Target, profilin from Strongyloidea: MNKVTDFDSSPNWITQEEAAAAGRGFANKDGLLGTGLKFEGEKYFVLNADDDRVIGKKGSQGFFIYKTGQAVIISIYEGGVQPEACSKTTGALADYFKSINY

Starting nanobody (VHH): QVQLVETGGGLVQAGGSLRLSCVASGGTFSNYAIGWFRQAPGKERDFVAGIFWSDGITYYQDSVKGRFTISRDNAKNTVYLQMNSLKPEDTAVYYCKAMRILGNSILVNRDVWGRGTLVTVSS

The site centred on the profilin strand from Val72 to Tyr77, which the nanobody's CDR3 paired with through backbone hydrogen bonds. On one side, CDR3 reached target Ile14 and helical Ala19. On the other, mainly framework and CDR2 residues covered the helix bearing target Lys88, Thr89, Leu93 and Tyr96. Binder Val2 and Leu4 lay against target Phe7.

Numbering is sequential along each chain and follows no antibody scheme. All structures and outcomes here were computed, and none was checked by experiment. Each variant was compared with the parent sequence, the best design up to that point.

Arg100Gly made the binder less sticky toward profilin in the prediction. This CDR3 arginine had only grazed target Ile14, and glycine made no lasting contact. The pose shifted and binder Leu102 left target Ala19, suggesting that flexible glycine supported the loop less well.

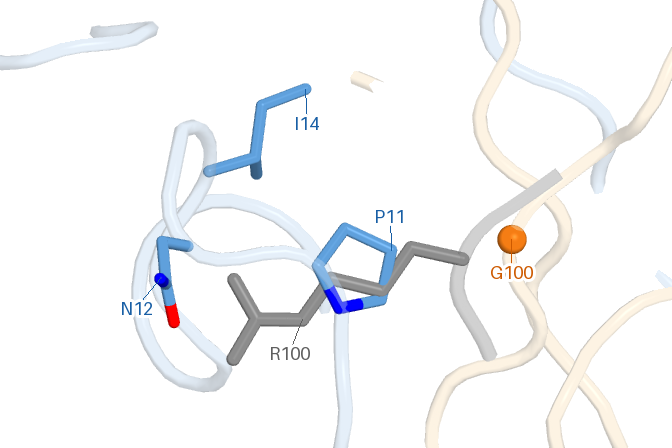
Arg100Gly near target Pro11, Asn12 and Ile14, with the old side chain in gray, the new in orange and target residues in blue. Each close-up shows one of several predicted models, with close polar atoms joined by dashes; the text counts only contacts that most of the models share.

Asp111Gly left the nanobody a weaker predicted binder. The CDR3 aspartate had made a backbone hydrogen bond with target Ile76 and rested against Tyr77 and Cys86, whereas glycine merely brushed Ile76. The binder moved and its Val108 lost target Ile74, so the aspartate probably secured this end of the strand pairing.

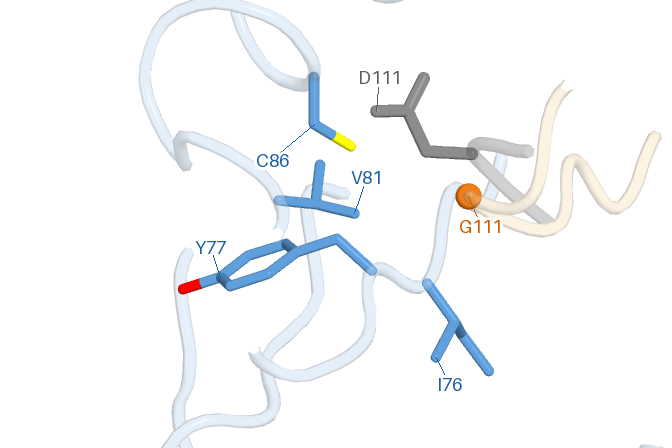
Asp111Gly with target Ile76, Tyr77, Val81 and Cys86.

The computed verdict on Leu107Arg was strongly detrimental. The leucine sat within the paired CDR3 segment, its backbone bonded to target Val72 and Ile74. With arginine, no reliable binding pose emerged; a long, charged side chain may have been hard to accommodate beside this hydrophobic strand.

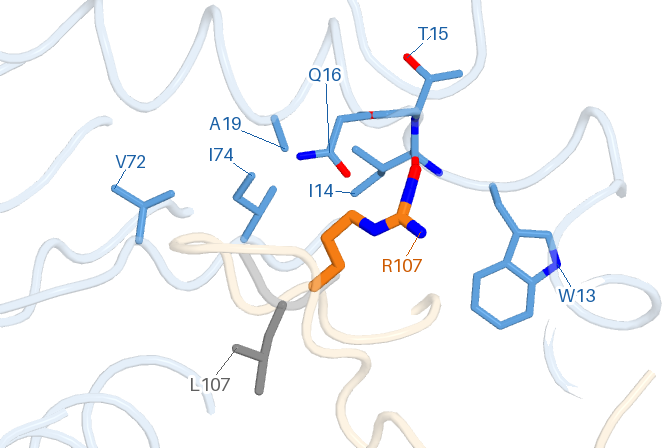
Leu107Arg with target Trp13, Ile14, Ala19, Val72 and Ile74.

Ile106Val+Asp111Gly greatly weakened predicted binding. CDR3 Ile106 had lain against target Ala19 and Ile74, and Asp111 had bonded to target Ile76, but the double variant could not be placed with confidence. Asp111Gly alone had cost less, so the smaller valine probably added to the damage, although it was never tried by itself.

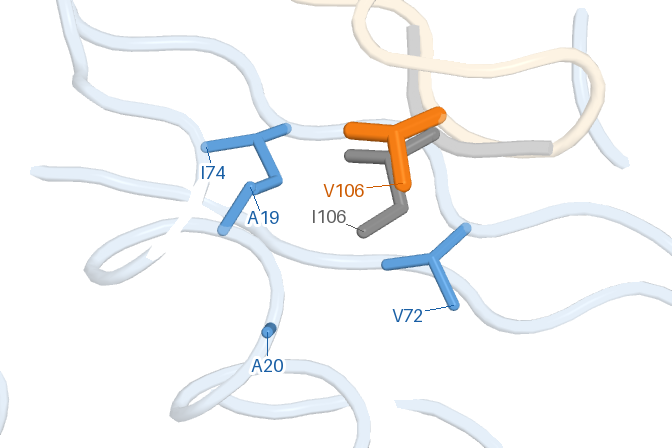
Ile106Val with target Ala19, Ala20, Val72 and Ile74.

Leu107Ala rendered the modelled binder less sticky. Alanine kept the backbone bonds to target Val72 and Ile74 and reached Phe97, but in a shifted pose. Despite new CDR2 contacts, binder Phe47 lost target Leu93 and binder Leu102 lost target Ile14. Leucine's bulk may have helped seat the nanobody.

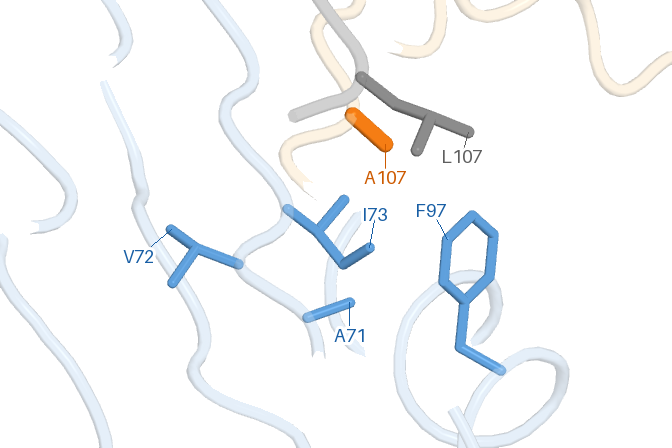
Leu107Ala with target Ala71, Val72, Ile73 and Phe97.

Arg110Leu gave a weaker binder by prediction. The CDR3 arginine had formed salt bridges with target Glu40 and Glu78. Leucine instead met target Ser75, Cys86 and Thr89 and made a backbone bond with Ile76 as the strand pairing rearranged. These contacts apparently could not replace the charge pairing.

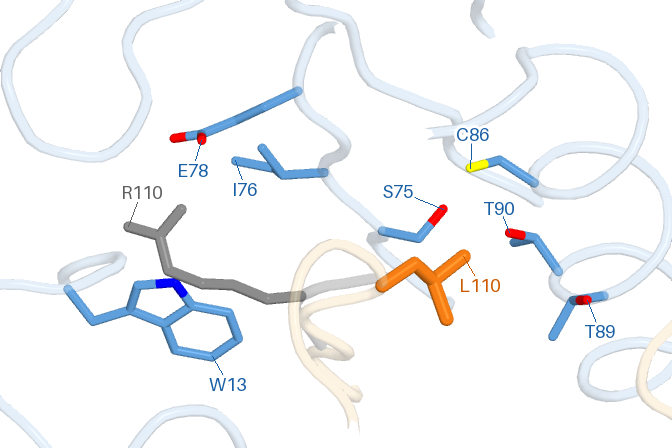
Arg110Leu with target Ser75, Ile76, Glu78, Cys86 and Thr89.

Ile106Phe was computed to be beneficial and entered the parent sequence. Isoleucine had touched target Ala19 and Ile74; phenylalanine spread over Ala19, Ala20, Gly23 and Val72. Small helix residues leave room for a broad ring, which plausibly explained the gain even though binder Leu102 lost target Ala19.

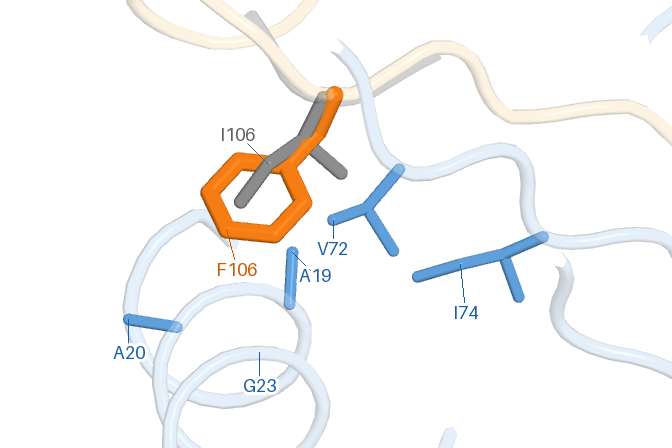
Ile106Phe with target Ala19, Ala20, Gly23, Val72 and Ile74.

Ser105Lys strengthened predicted binding and was also carried forward. Both residues made the same backbone bond from CDR3 to target Val72, and lysine formed no salt bridge. Binder Val108 gained target Trp13, but the contacts offered no clear explanation.

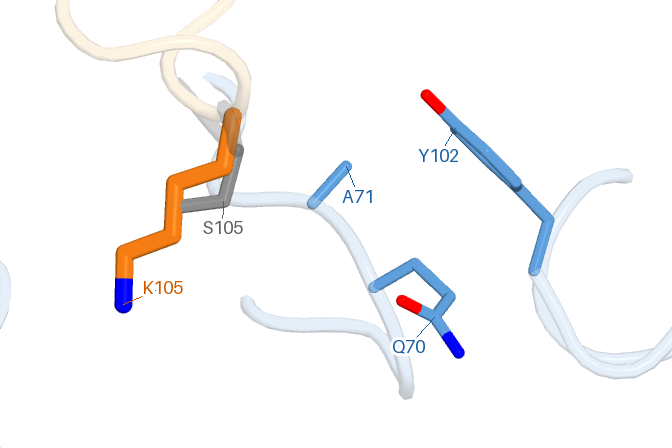
Ser105Lys with target Gln70, Ala71 and Tyr102.

Arg110Thr made the binder far less sticky in the model. In this parent, the arginine lay against target Trp13 as well as bridging Glu40 and Glu78; threonine yielded no trustworthy pose. Two uncharged replacements had now fared worse, pointing to a need for arginine's reach and positive charge.

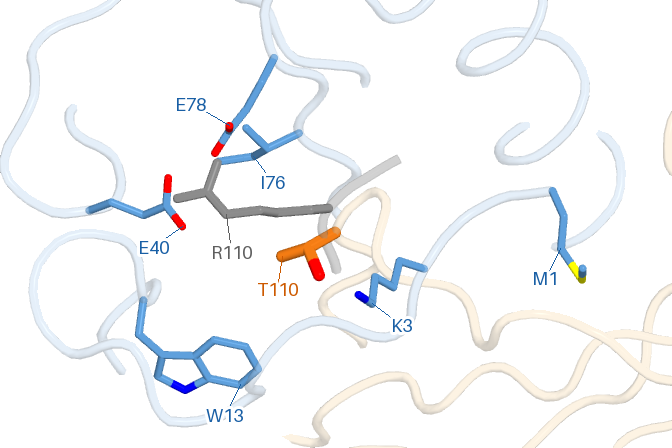
Arg110Thr with target Trp13, Glu40, Ile76 and Glu78.

Gly26Ala left the nanobody an about equally good predicted binder and was not kept. The CDR1 glycine had no persistent target contact, and the added methyl group only skimmed target Thr5 and Phe7, probably burying too little surface to matter.

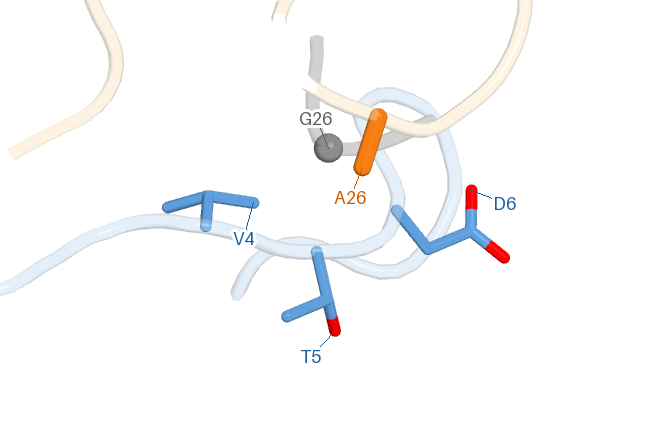
Gly26Ala with target Val4, Thr5 and Asp6.

Phe106Tyr was judged inconsequential in the calculation, and phenylalanine stayed. Tyrosine retained target Ala19, Ala20 and Val72, lost Gly23 and made no new hydrogen bond. The shared aromatic ring seemed to be what counted.

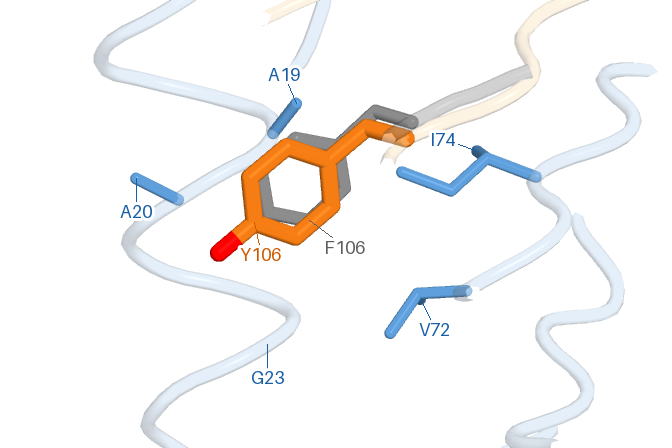
Phe106Tyr with target Ala19, Ala20, Gly23, Val72 and Ile74.

Gly26Val left predicted binding essentially unchanged and was set aside. Like glycine, valine did not engage the target. Binder Phe29 lost target Phe7, and binder Val108 and Arg110 lost target Trp13, without evident cost.

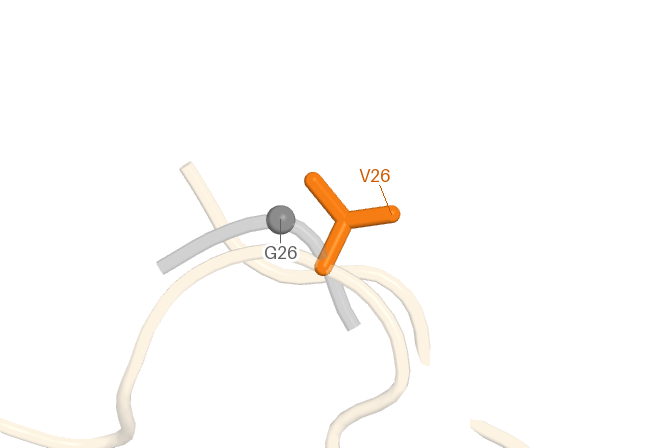
Gly26Val, with no target residue near enough to be drawn.

Gly26Leu rendered the modelled binder no more or less sticky, so glycine remained. Even this longer side chain only brushed target Phe7, consistent with a position at the rim of the interface.

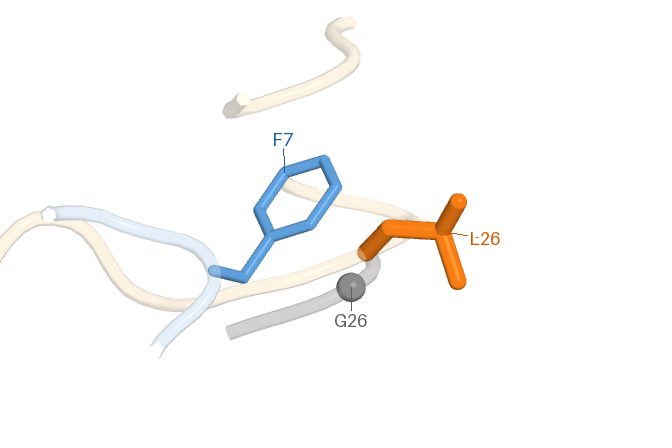
Gly26Leu with target Phe7.

Ala33Phe+Arg100Lys produced a much stronger predicted binder, which became the parent sequence. CDR1 Ala33 had made no lasting contact, while phenylalanine reached Leu93 and Phe97 on the target helix. In CDR3, Arg100 had grazed target Asp8, Ser10 and Trp13, and lysine settled against Trp13. Both new hydrophobic burial and a lysine chain lying on an aromatic ring could have helped, but neither mutation was tried alone.

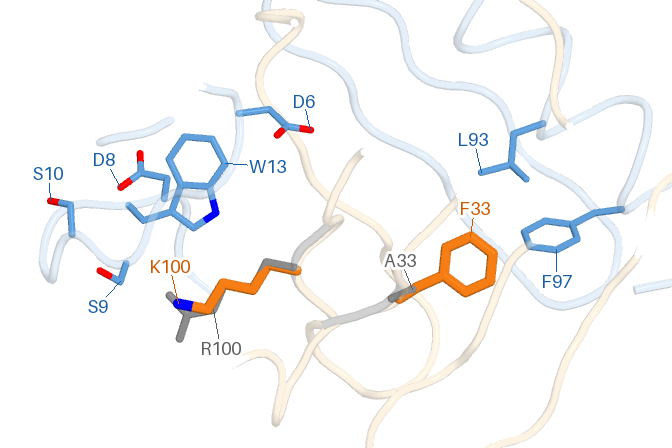
Ala33Phe+Arg100Lys with target Asp8, Ser10, Trp13, Leu93 and Phe97.

The computed effect of Phe29Tyr was negligible, and it was not adopted. Either ring at this CDR1 position lay against target Phe7, and the hydroxyl found no partner. Binder Leu4 lost target Thr5 and binder Lys100 lost target Trp13, so that lysine contact may not have been essential.

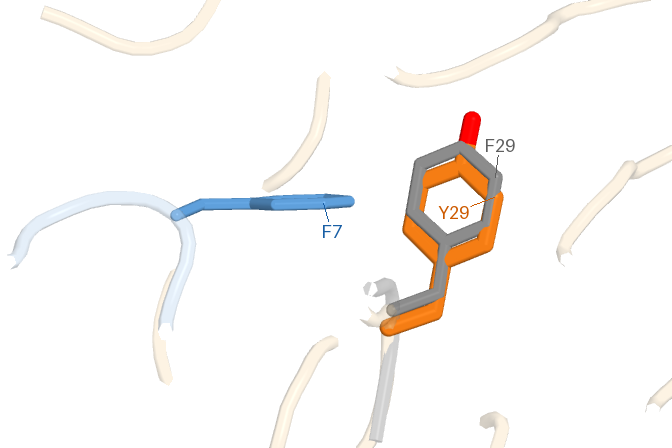
Phe29Tyr with target Phe7.

Tyr59Lys left expected binding about where it was, and tyrosine was retained. The CDR2 ring had covered target Tyr96, Ile100 and Tyr102. Lysine kept the first two, its long aliphatic stem presumably standing in for the ring.

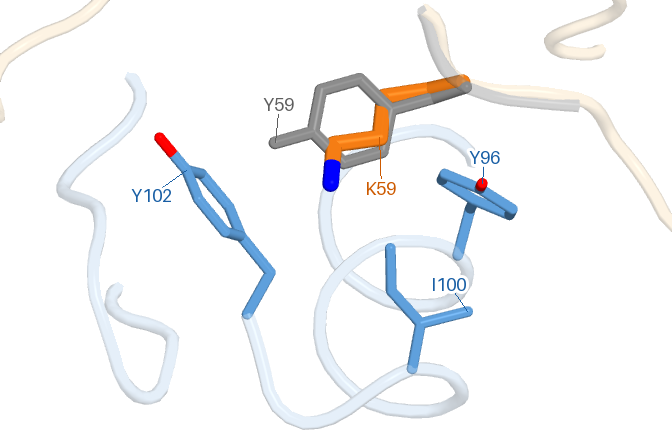
Tyr59Lys with target Tyr96, Ile100 and Tyr102.

Thr28Val made no real difference to predicted stickiness and was dropped. The CDR1 threonine had scarcely reached target Phe7, and the similarly sized valine made no stable contact, so little seemed to be at stake.

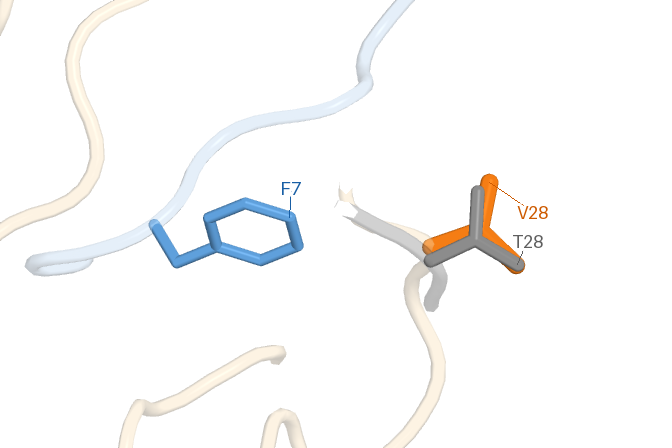
Thr28Val with target Phe7.

Phe29Tyr+Leu107Lys left the nanobody a weaker binder in the model. Tyr29 still met target Phe7 and had been neutral alone, which implicated Lys107. In this parent, Leu107 nestled against target Ile73 and Phe97. Lysine kept the backbone bonds but traded that packing for contact with target Ala71 and a hydrogen bond to Tyr102. As with arginine and alanine, the result suggested a preference for a sizeable nonpolar side chain.

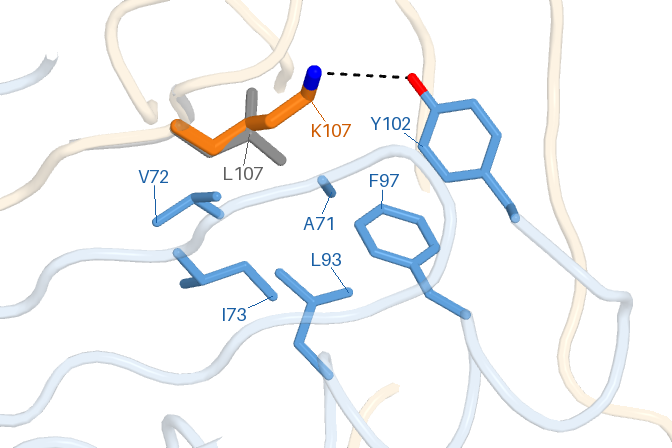
Leu107Lys with target Ala71, Val72, Ile73, Phe97 and Tyr102.

The best design overall carried Ala33Phe+Arg100Lys+Ser105Lys+Ile106Phe. It was predicted to bind far better than the starting nanobody, with a confidently modelled interface.

Final sequence: QVQLVETGGGLVQAGGSLRLSCVASGGTFSNYFIGWFRQAPGKERDFVAGIFWSDGITYYQDSVKGRFTISRDNAKNTVYLQMNSLKPEDTAVYYCKAMKILGNKFLVNRDVWGRGTLVTVSS

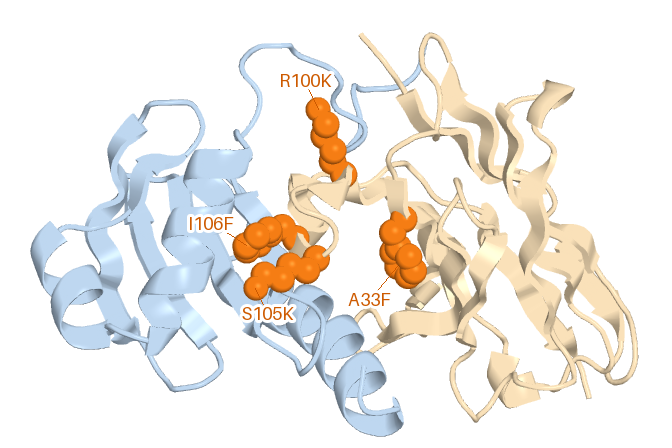
The final complex, with profilin in pale blue, the nanobody in pale orange and side chains that differ from the start as orange spheres.

Taken together, the predictions favored a CDR3 that paired with the target backbone at Val72, Ile74 and Ile76 and filled the surfaces on both sides. On the binder, that meant an aromatic ring at 106 over target Ala19 and Ala20, leucine at 107 against target Ile73 and Phe97, arginine at 110 for target Glu40 and Glu78, and aspartate at 111 beside target Tyr77 and Cys86. They also favored lysine at 105, for unclear reasons, and, as a pair, phenylalanine at 33 on target Leu93 and Phe97 with lysine at 100 near target Trp13.

Binder Phe37, Phe47 and Trp113 supplied further packing on the target's Thr89 to Tyr96 helix but were never varied. Binder positions 26, 28, 29 and 59 tolerated the mutations tried without a predicted gain. The models disfavored glycine at 100 or 111, alanine or a positive charge at 107, uncharged replacements at 110 and, less certainly, a smaller side chain at 106.